The binder covered a largely helical surface of a Roadblock/LAMTOR2 domain-containing protein from Micromonospora. Small and hydrophobic side chains lined this surface, with a loop bearing an aspartate on one side and an arginine on the other.

Target sequence: MDVDTMVGTELLRLRRRRPEVAGAVLAGTDGLVIGSDLPGTEATHLAALAAAGFGVASRVATTVRRGAFQEALVRTAGGTVVTYPAGRDALLTLIADTTDDLEGLHAEARKVAHRAGSALDARPRAATPDAHAPLAHRPARTTLPRRTTHHTWSRPPIR

Starting minibinder, 64 residues: DATILLKILLETVRWILEKHNYSEKSKEVGRIILKAILDIYMEYGGDEEVKRQYLELYRIAHSN

Computed backbone of the complex, before any changes:
Amino acid sequence: MDVDTMVGTELLRLRRRRPEVAGAVLAGTDGLVIGSDLPGTEATHLAALAAAGFGVASRVATTVRRGAFQEALVRTAGGTVVTYPAGRDALLTLIADTTDDLEGLHAEARKVAHRAGSALDARPRAATPDAHAPLAHRPARTTLPRRTTHHTWSRPPIR
Amino acid sequence: DATILLKILLETVRWILEKHNYSEKSKEVGRIILKAILDIYMEYGGDEEVKRQYLELYRIAHSN
């Protein structure tokens, strides 16, 4: 079973088990869509904004030194948008029509994110030279630095 | 103002574009984030370096 079919199956399973889920997108931390049950334009927008949000949220998590990023949540008047890590380099973002009783939603979403992320991590990586990523975008698995000085030789000049 | 926030977001756009060698898909992602950056800049302000980087990345993300 290819990863795209498995991701699609996992997203459908999530919506069936949690009817309050209005949509979901699995995308890279770089905002490129891997799979979604949303219309293409909507999926692209959500994925891009989730990547931007992850960049900021990861910086917060590193700054406060209370462990790795686990989720970022935007609560609206009529719903909730939540982003979870999915393996080394991906994010699961979902839209839910509820603003409360999120414990069960988080539990199910983390299972989906773990299964999809594990499948993505098992793929051979494309042979693309990695740009000098900000530390906030490094995968959180085994290489998240406790301090921000690990790559000072290649840090952006903006800082 | 929002200078620190905007610089983090601009750094994110630059990283995405560079990671993918300025592919059309990465430019599309960049354009979406740059729109959010502009909205924040117009509402809350930022320094001249934010403005300069925004304009630079805008041109790159909208080029062929």
């Amino acid at each position: 079973m290819d990863v795209d079919t498995m991701v699609g199956t996992e997203l459908l399973r999530l919506r069936r088990r949690r009817p309050e889920v209005a949509g979901a997108v699995l995308a890279g931390t770089d905002g490129l869509v891997i799979g979604s049950d949303l219309p293409g334009t909507e999926a692209t927008h959500l994925a891009a904004l989730a990547a931007a949000g992850f960049g900021v949220a990861s910086r917060v998590a590193t700054t406060v030194r209370r462990g790795a990023f686990q989720e970022a949540l935007v609560r609206t008047a009529g719903g909730t948008v939540v982003t979870y890590p999915a393996g080394r380099d991906a994010l699961l973002t979902l839209i839910a029509d509820t603003t409360d009783d999120l414990e069960g939603l988080h539990a199910e979403a983390r299972k989906v994110a773990h299964r999809a992320g594990s499948a993505l991590d098992a793929r051979p990586r494309a042979a693309t030279p990695d740009a000098h990523a900000p530390l906030a975008h490094r995968p959180a698995r085994t290489t998240l630095p406790r301090r921000t000085t690990h790559h000072t030789w290649s840090r952006p000049p903006i800082r | 103002d929002a200078t620190i926030l905007l610089k983090i977001l601009l750094e994110t756009v630059r990283w995405i574009l560079e990671k993918h060698n300025y592919s059309e898909k990465s430019k599309e992602v960049g354009r979406i984030i740059l729109k959010a950056i502009l909205d924040i800049y117009m509402e809350y302000g930022g320094d001249e370096e934010v403005k300069r980087q925004y304009l630079e990345l805008y041109r790159i993300a909208h080029s062929n």

Initially, the binder's first helix reached from target V56 and R59 to the loop around D30, while its second helix lay against the target stretch from T44 to A52. Each round tested a substitution in the template, meaning the best design so far. All structures and binding effects here were computed and would need experiments to confirm them.

## Round 1: W15->Q

W15->Q, in the binder's first helix, underperformed in silico. Tryptophan had rested against target D30, A133 and P134, whereas the glutamine variant could not be placed reliably. Losing the broad ring probably removed useful contact surface. The template kept W15.

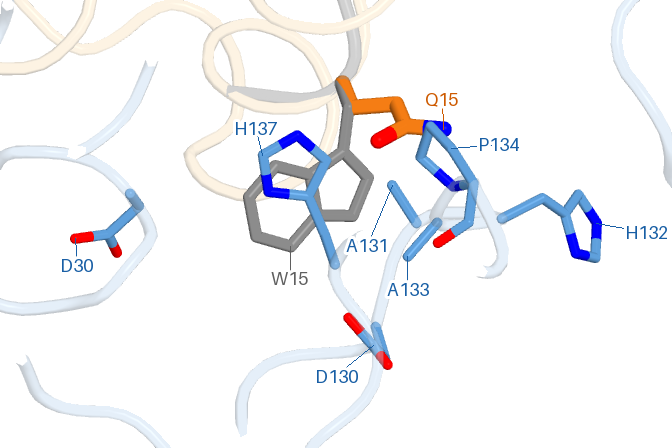
W15->Q is laid onto the earlier design's pose, with the old side chain gray, the new one orange and target residues, including D30, A133 and P134, blue. Dashes in these pictures mark polar contacts in a single prediction; the text counts only contacts that most of the models share.

## Round 2: R14->Y

R14->Y left predicted binding about the same. Neither residue touched the target consistently from this first-helix position, which may explain why trading a charge for a ring mattered little, although the binder moved somewhat. R14 stayed.

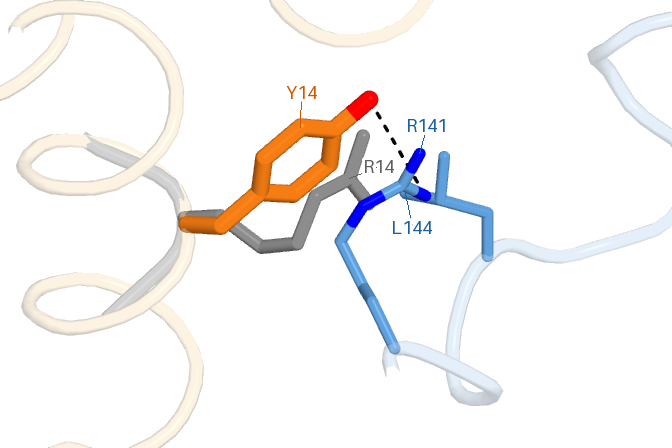
R14->Y is shown near target R141 and L144, with the old binder laid onto the new pose.

## Round 3: Q53->E

Q53->E, in the binder's third helix, performed on a par with the template in silico. The binder's placement changed a little, but neither the amide nor the acid found a lasting partner on the target. The substitution was not retained.

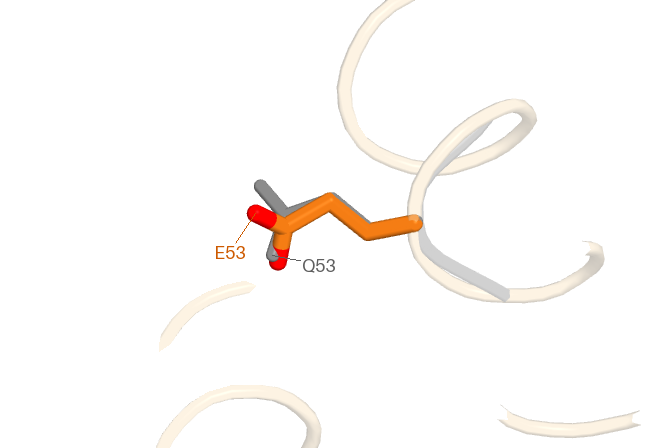
Q53->E is shown with the old binder laid onto the new pose and no target residue close enough to draw.

## Round 4: L5->Y

L5->Y was predicted to strengthen binding. Near the start of the first helix, tyrosine met target V56 just as leucine had, with an adjustment in the binder's position. Its larger, flat ring plausibly covered the hydrophobic valine better. Y5 entered the template.

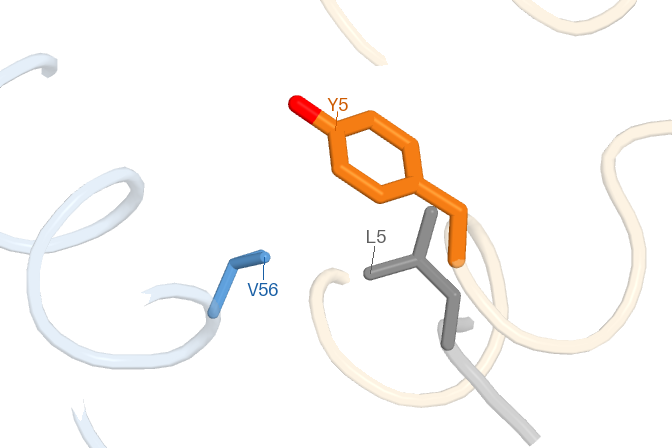
L5->Y is shown beside target V56.

## Round 5: W15->Y

With W15->Y, the design was expected to be a weaker binder. In the current template, W15 leaned on target D30; tyrosine held no persistent contact, and the binder moved. Together with the glutamine result, this suggested that the position needed the reach of tryptophan's double ring. W15 remained.

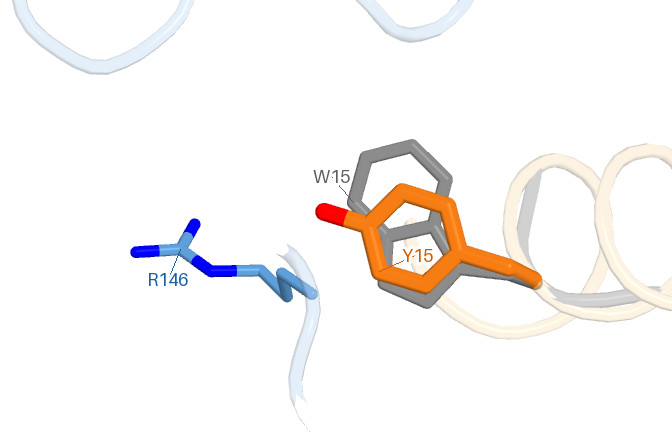
W15->Y is shown near target R146, with the old binder laid onto the new pose.

## Round 6: K19->E

K19->E was predicted to weaken binding. Lysine, late in the first helix, had formed a salt bridge with target D30. Glutamate lost that pairing, and the binder adopted a different orientation, as might follow from replacing attraction with repulsion between like charges. The template kept K19.

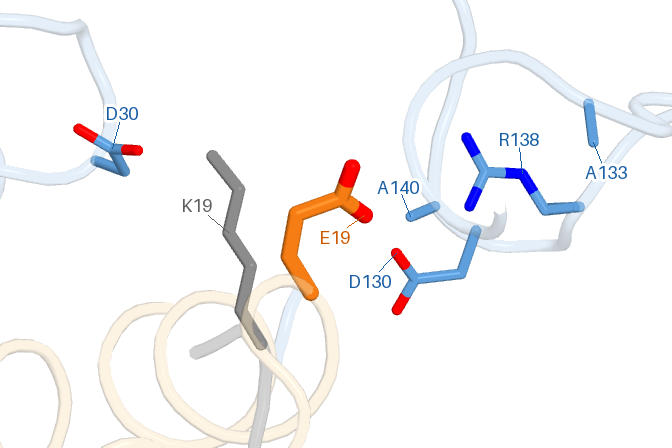
K19->E is shown with target D30, D130, A133, R138 and A140.

## Round 7: L9->E

L9->E outperformed the template in silico. Both side chains lay against target A52 and V56 from the first helix, so the contacts did not explain the gain. As the binder resettled, glutamate's flexible carbon stem may have served this nonpolar patch while its charged tip stayed in water. E9 joined Y5 in the template.

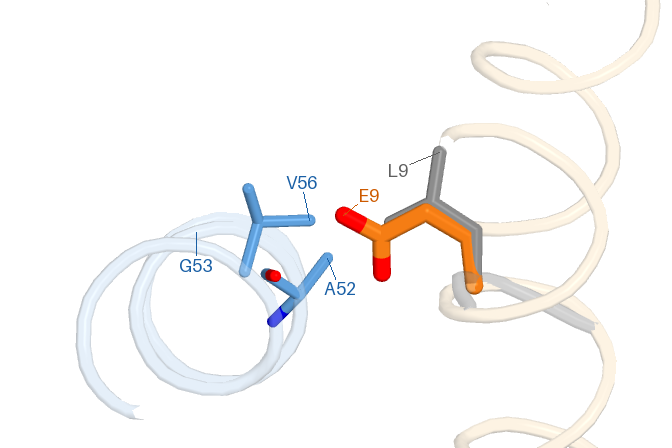
L9->E is shown with target A52, G53 and V56, with the old binder laid onto the new pose.

## Round 8: H20->N

The H20->N variant was expected to be a stronger binder. At the end of the first helix, histidine had hydrogen-bonded to target D30 and pressed against D30 and L32. Asparagine kept only the hydrogen bond, while binder E11 gained a salt bridge with target R59. The smaller donor may have let the helix settle more favorably at both sites. N20 was carried forward.

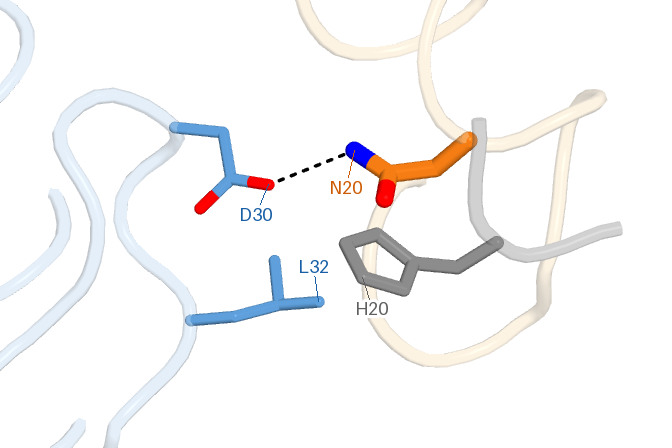
H20->N is shown beside target D30 and L32.

## Round 9: E9->F

Predicted binding weakened with E9->F. Phenylalanine touched target A52 and V56, as glutamate had, but the binder was displaced somewhat. A hydrophobic ring might seem suited to these partners, yet its rigid bulk may have been harder to accommodate. E9 stayed.

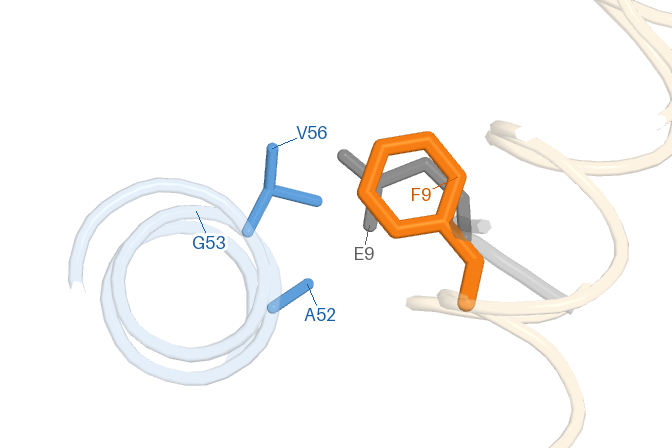
E9->F is shown with target A52, G53 and V56.

## Round 10: I16->H

I16->H underperformed by a wide margin in silico. Histidine preserved this first-helix position's contact with target D30 and added hydrogen bonding to the backbone of T29 and D30. The binder moved, bringing its E11 against target L135 and its Y41 against target I158, but separating its I8 from target V56 and its W15 from target T29.

The new interactions apparently could not repay that disruption or the cost of taking a polar ring out of water. The template retained I16.

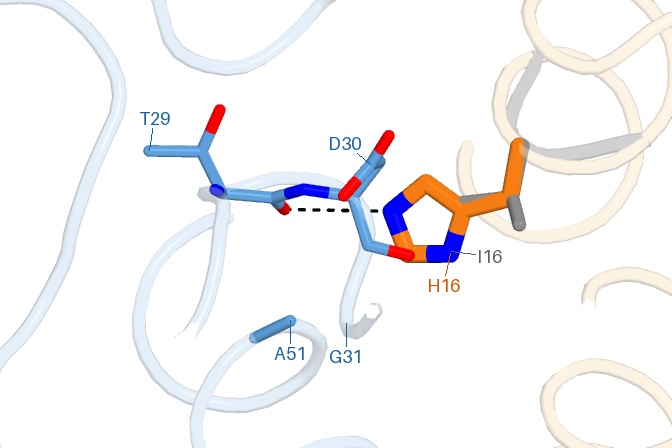
I16->H is shown with target T29, D30, G31 and A51, with the old binder laid onto the new pose.

## Round 11: V29->H

V29->H, in the second helix, was predicted to weaken binding greatly. Valine had nestled against target G31 and A48, and with histidine no dependable binding arrangement emerged. Such small target residues allow a close approach, probably leaving little room for a larger polar ring. V29 was kept.

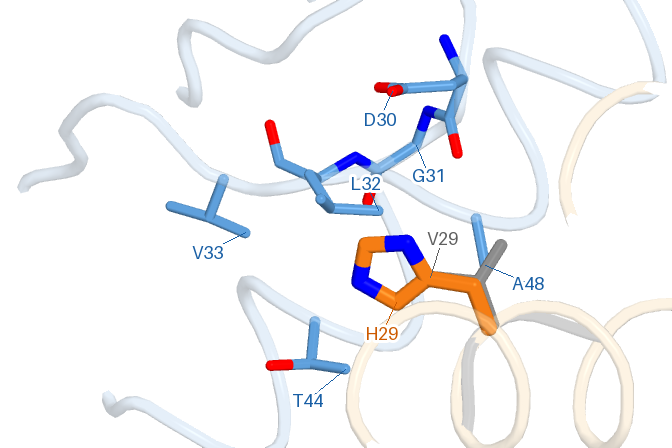
V29->H is laid onto the earlier design's pose, with target D30, G31, L32, T44 and A48 nearby.

## Round 12: Y5->N

Y5->N gave what was expected to be a much weaker binder. Asparagine did not maintain tyrosine's contact with target V56, and as the binder moved, its E9 lost touch with target A52. The order of tyrosine, then leucine, then asparagine suggested that position 5 benefited from a large nonpolar face. Y5 remained.

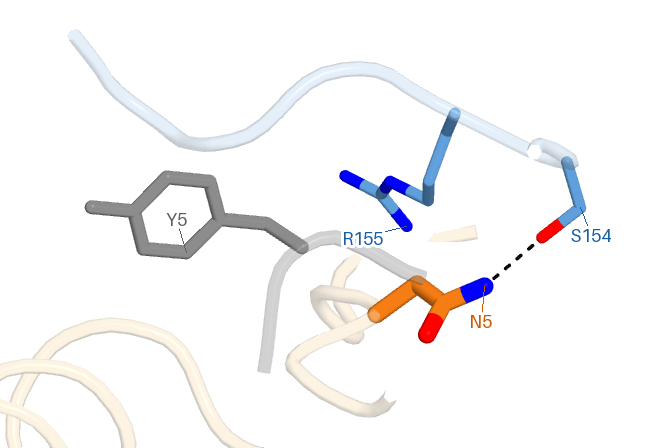
Y5->N is shown near target S154 and R155, with the old binder laid onto the new pose.

## Round 13: N20->M

In silico, N20->M fell far below the template. Asparagine had hydrogen-bonded to target D30, while the methionine variant yielded no trustworthy model of the complex. Histidine and asparagine can both donate a side-chain hydrogen bond and methionine cannot, which likely mattered beside this aspartate. N20 stayed.

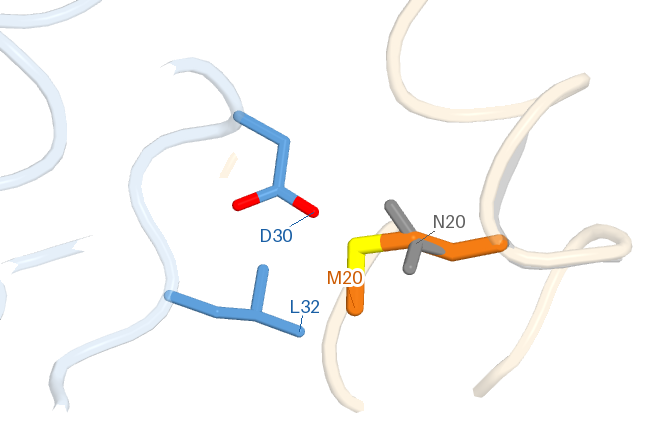
N20->M is laid onto the earlier design's pose beside target D30 and L32.

## Round 14: E9->P

The E9->P variant underperformed in silico. Proline still touched target V56 but no longer A52, and binder Y5 slipped away from V56. Because proline lacks the backbone hydrogen needed for regular helical bonding, it may have distorted the first helix and moved its neighbor. The template kept E9.

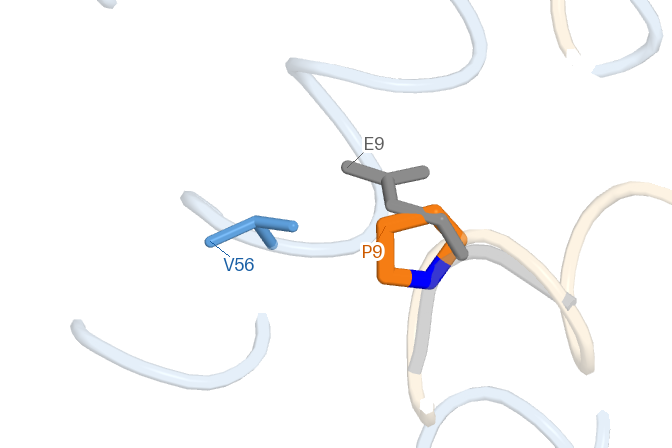
E9->P is shown beside target V56, with the old binder laid onto the new pose.

## Round 15: E9->W

E9->W was predicted to weaken binding sharply. Tryptophan retained glutamate's partners, target A52 and V56, with some repositioning of the binder. The penalty exceeded that for phenylalanine, consistent with increasing ring size crowding this site. The substitution was dropped.

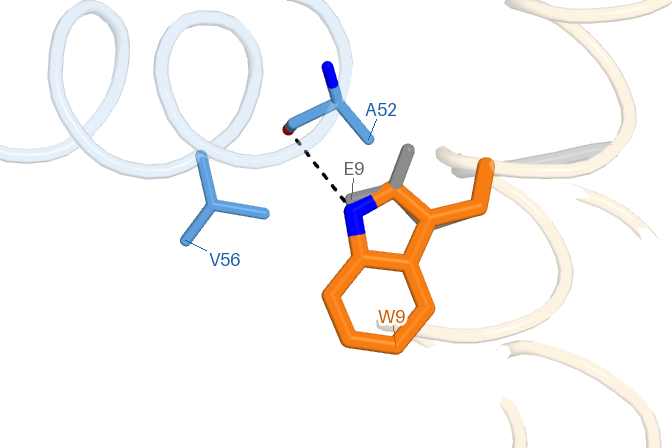
E9->W is shown with target A52 and V56, with the old binder laid onto the new pose.

## Round 16: I33->W

With I33->W, the design was expected to bind far more weakly. Isoleucine had fitted against target A48 and A52 from the second helix, but the tryptophan variant's position on the target was uncertain. The shallow alanine surface probably offered no pocket for so large a ring. I33 was retained.

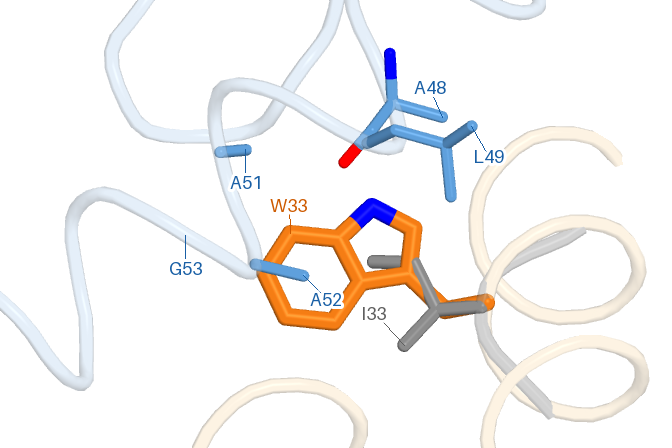
I33->W is laid onto the earlier design's pose, with target A48, L49, A51, A52 and G53.

## Round 17: D47->L

D47->L, in a binder loop, substantially underperformed in silico. Neither residue engaged the target consistently, and although the binder moved and its W15 picked up target H137, the contacts did not account for the loss. Aspartate often stabilizes turns and helix starts, so an effect on the binder's own fold was possible. D47 stayed.

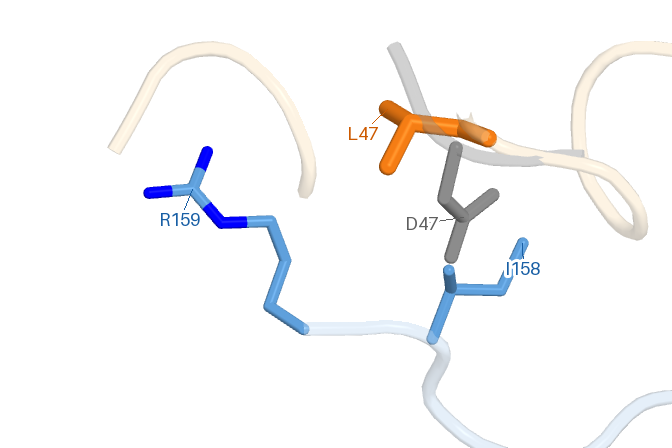
D47->L is shown near target I158 and R159, with the old binder laid onto the new pose.

## The resulting design

The best design, reached in round 8, carried L5->Y/L9->E/H20->N. It far outperformed the starting binder in silico, and its interface was modelled with confidence.

Final sequence: DATIYLKIELETVRWILEKNNYSEKSKEVGRIILKAILDIYMEYGGDEEVKRQYLELYRIAHSN

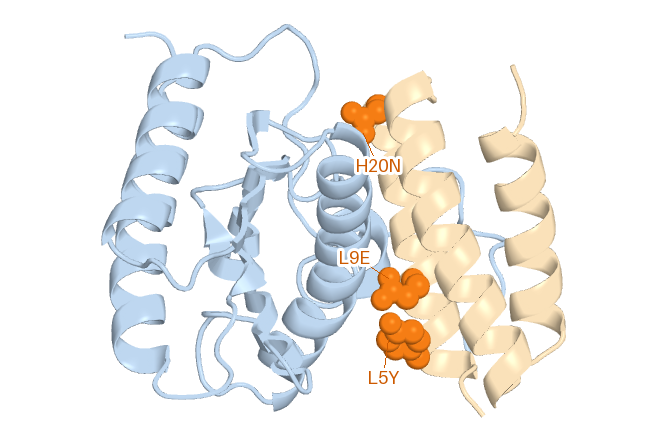
The whole final complex is shown with the target pale blue, the binder pale orange and the side chains of L5->Y/L9->E/H20->N as orange spheres.

Along the target's helical surface, the predictions favored a broad aromatic at binder position 5 against V56, and flexible glutamate at position 9 against A52 and V56. Compact hydrophobic residues suited the closest approaches, with binder V29 against target G31 and A48, and binder I33 against A48 and A52. Binder I8 and E11 engaged target R59, while binder E28 and I32 covered the region from target T44 to L49, though these four were never varied.

Around target D30, the predictions favored tryptophan at binder position 15, nonpolar isoleucine at 16, a positive charge at 19 and a small hydrogen-bond donor at 20. They disfavored smaller replacements for W15, an acid at 19, methionine at 20, a short polar residue at 5, proline at 9, rings at 9, 16, 29 or 33, and leucine in place of the loop's D47. Overall, the modelled target preferred close-fitting side chains over its glycine and alanine surface, with complementary charge and hydrogen bonding at D30.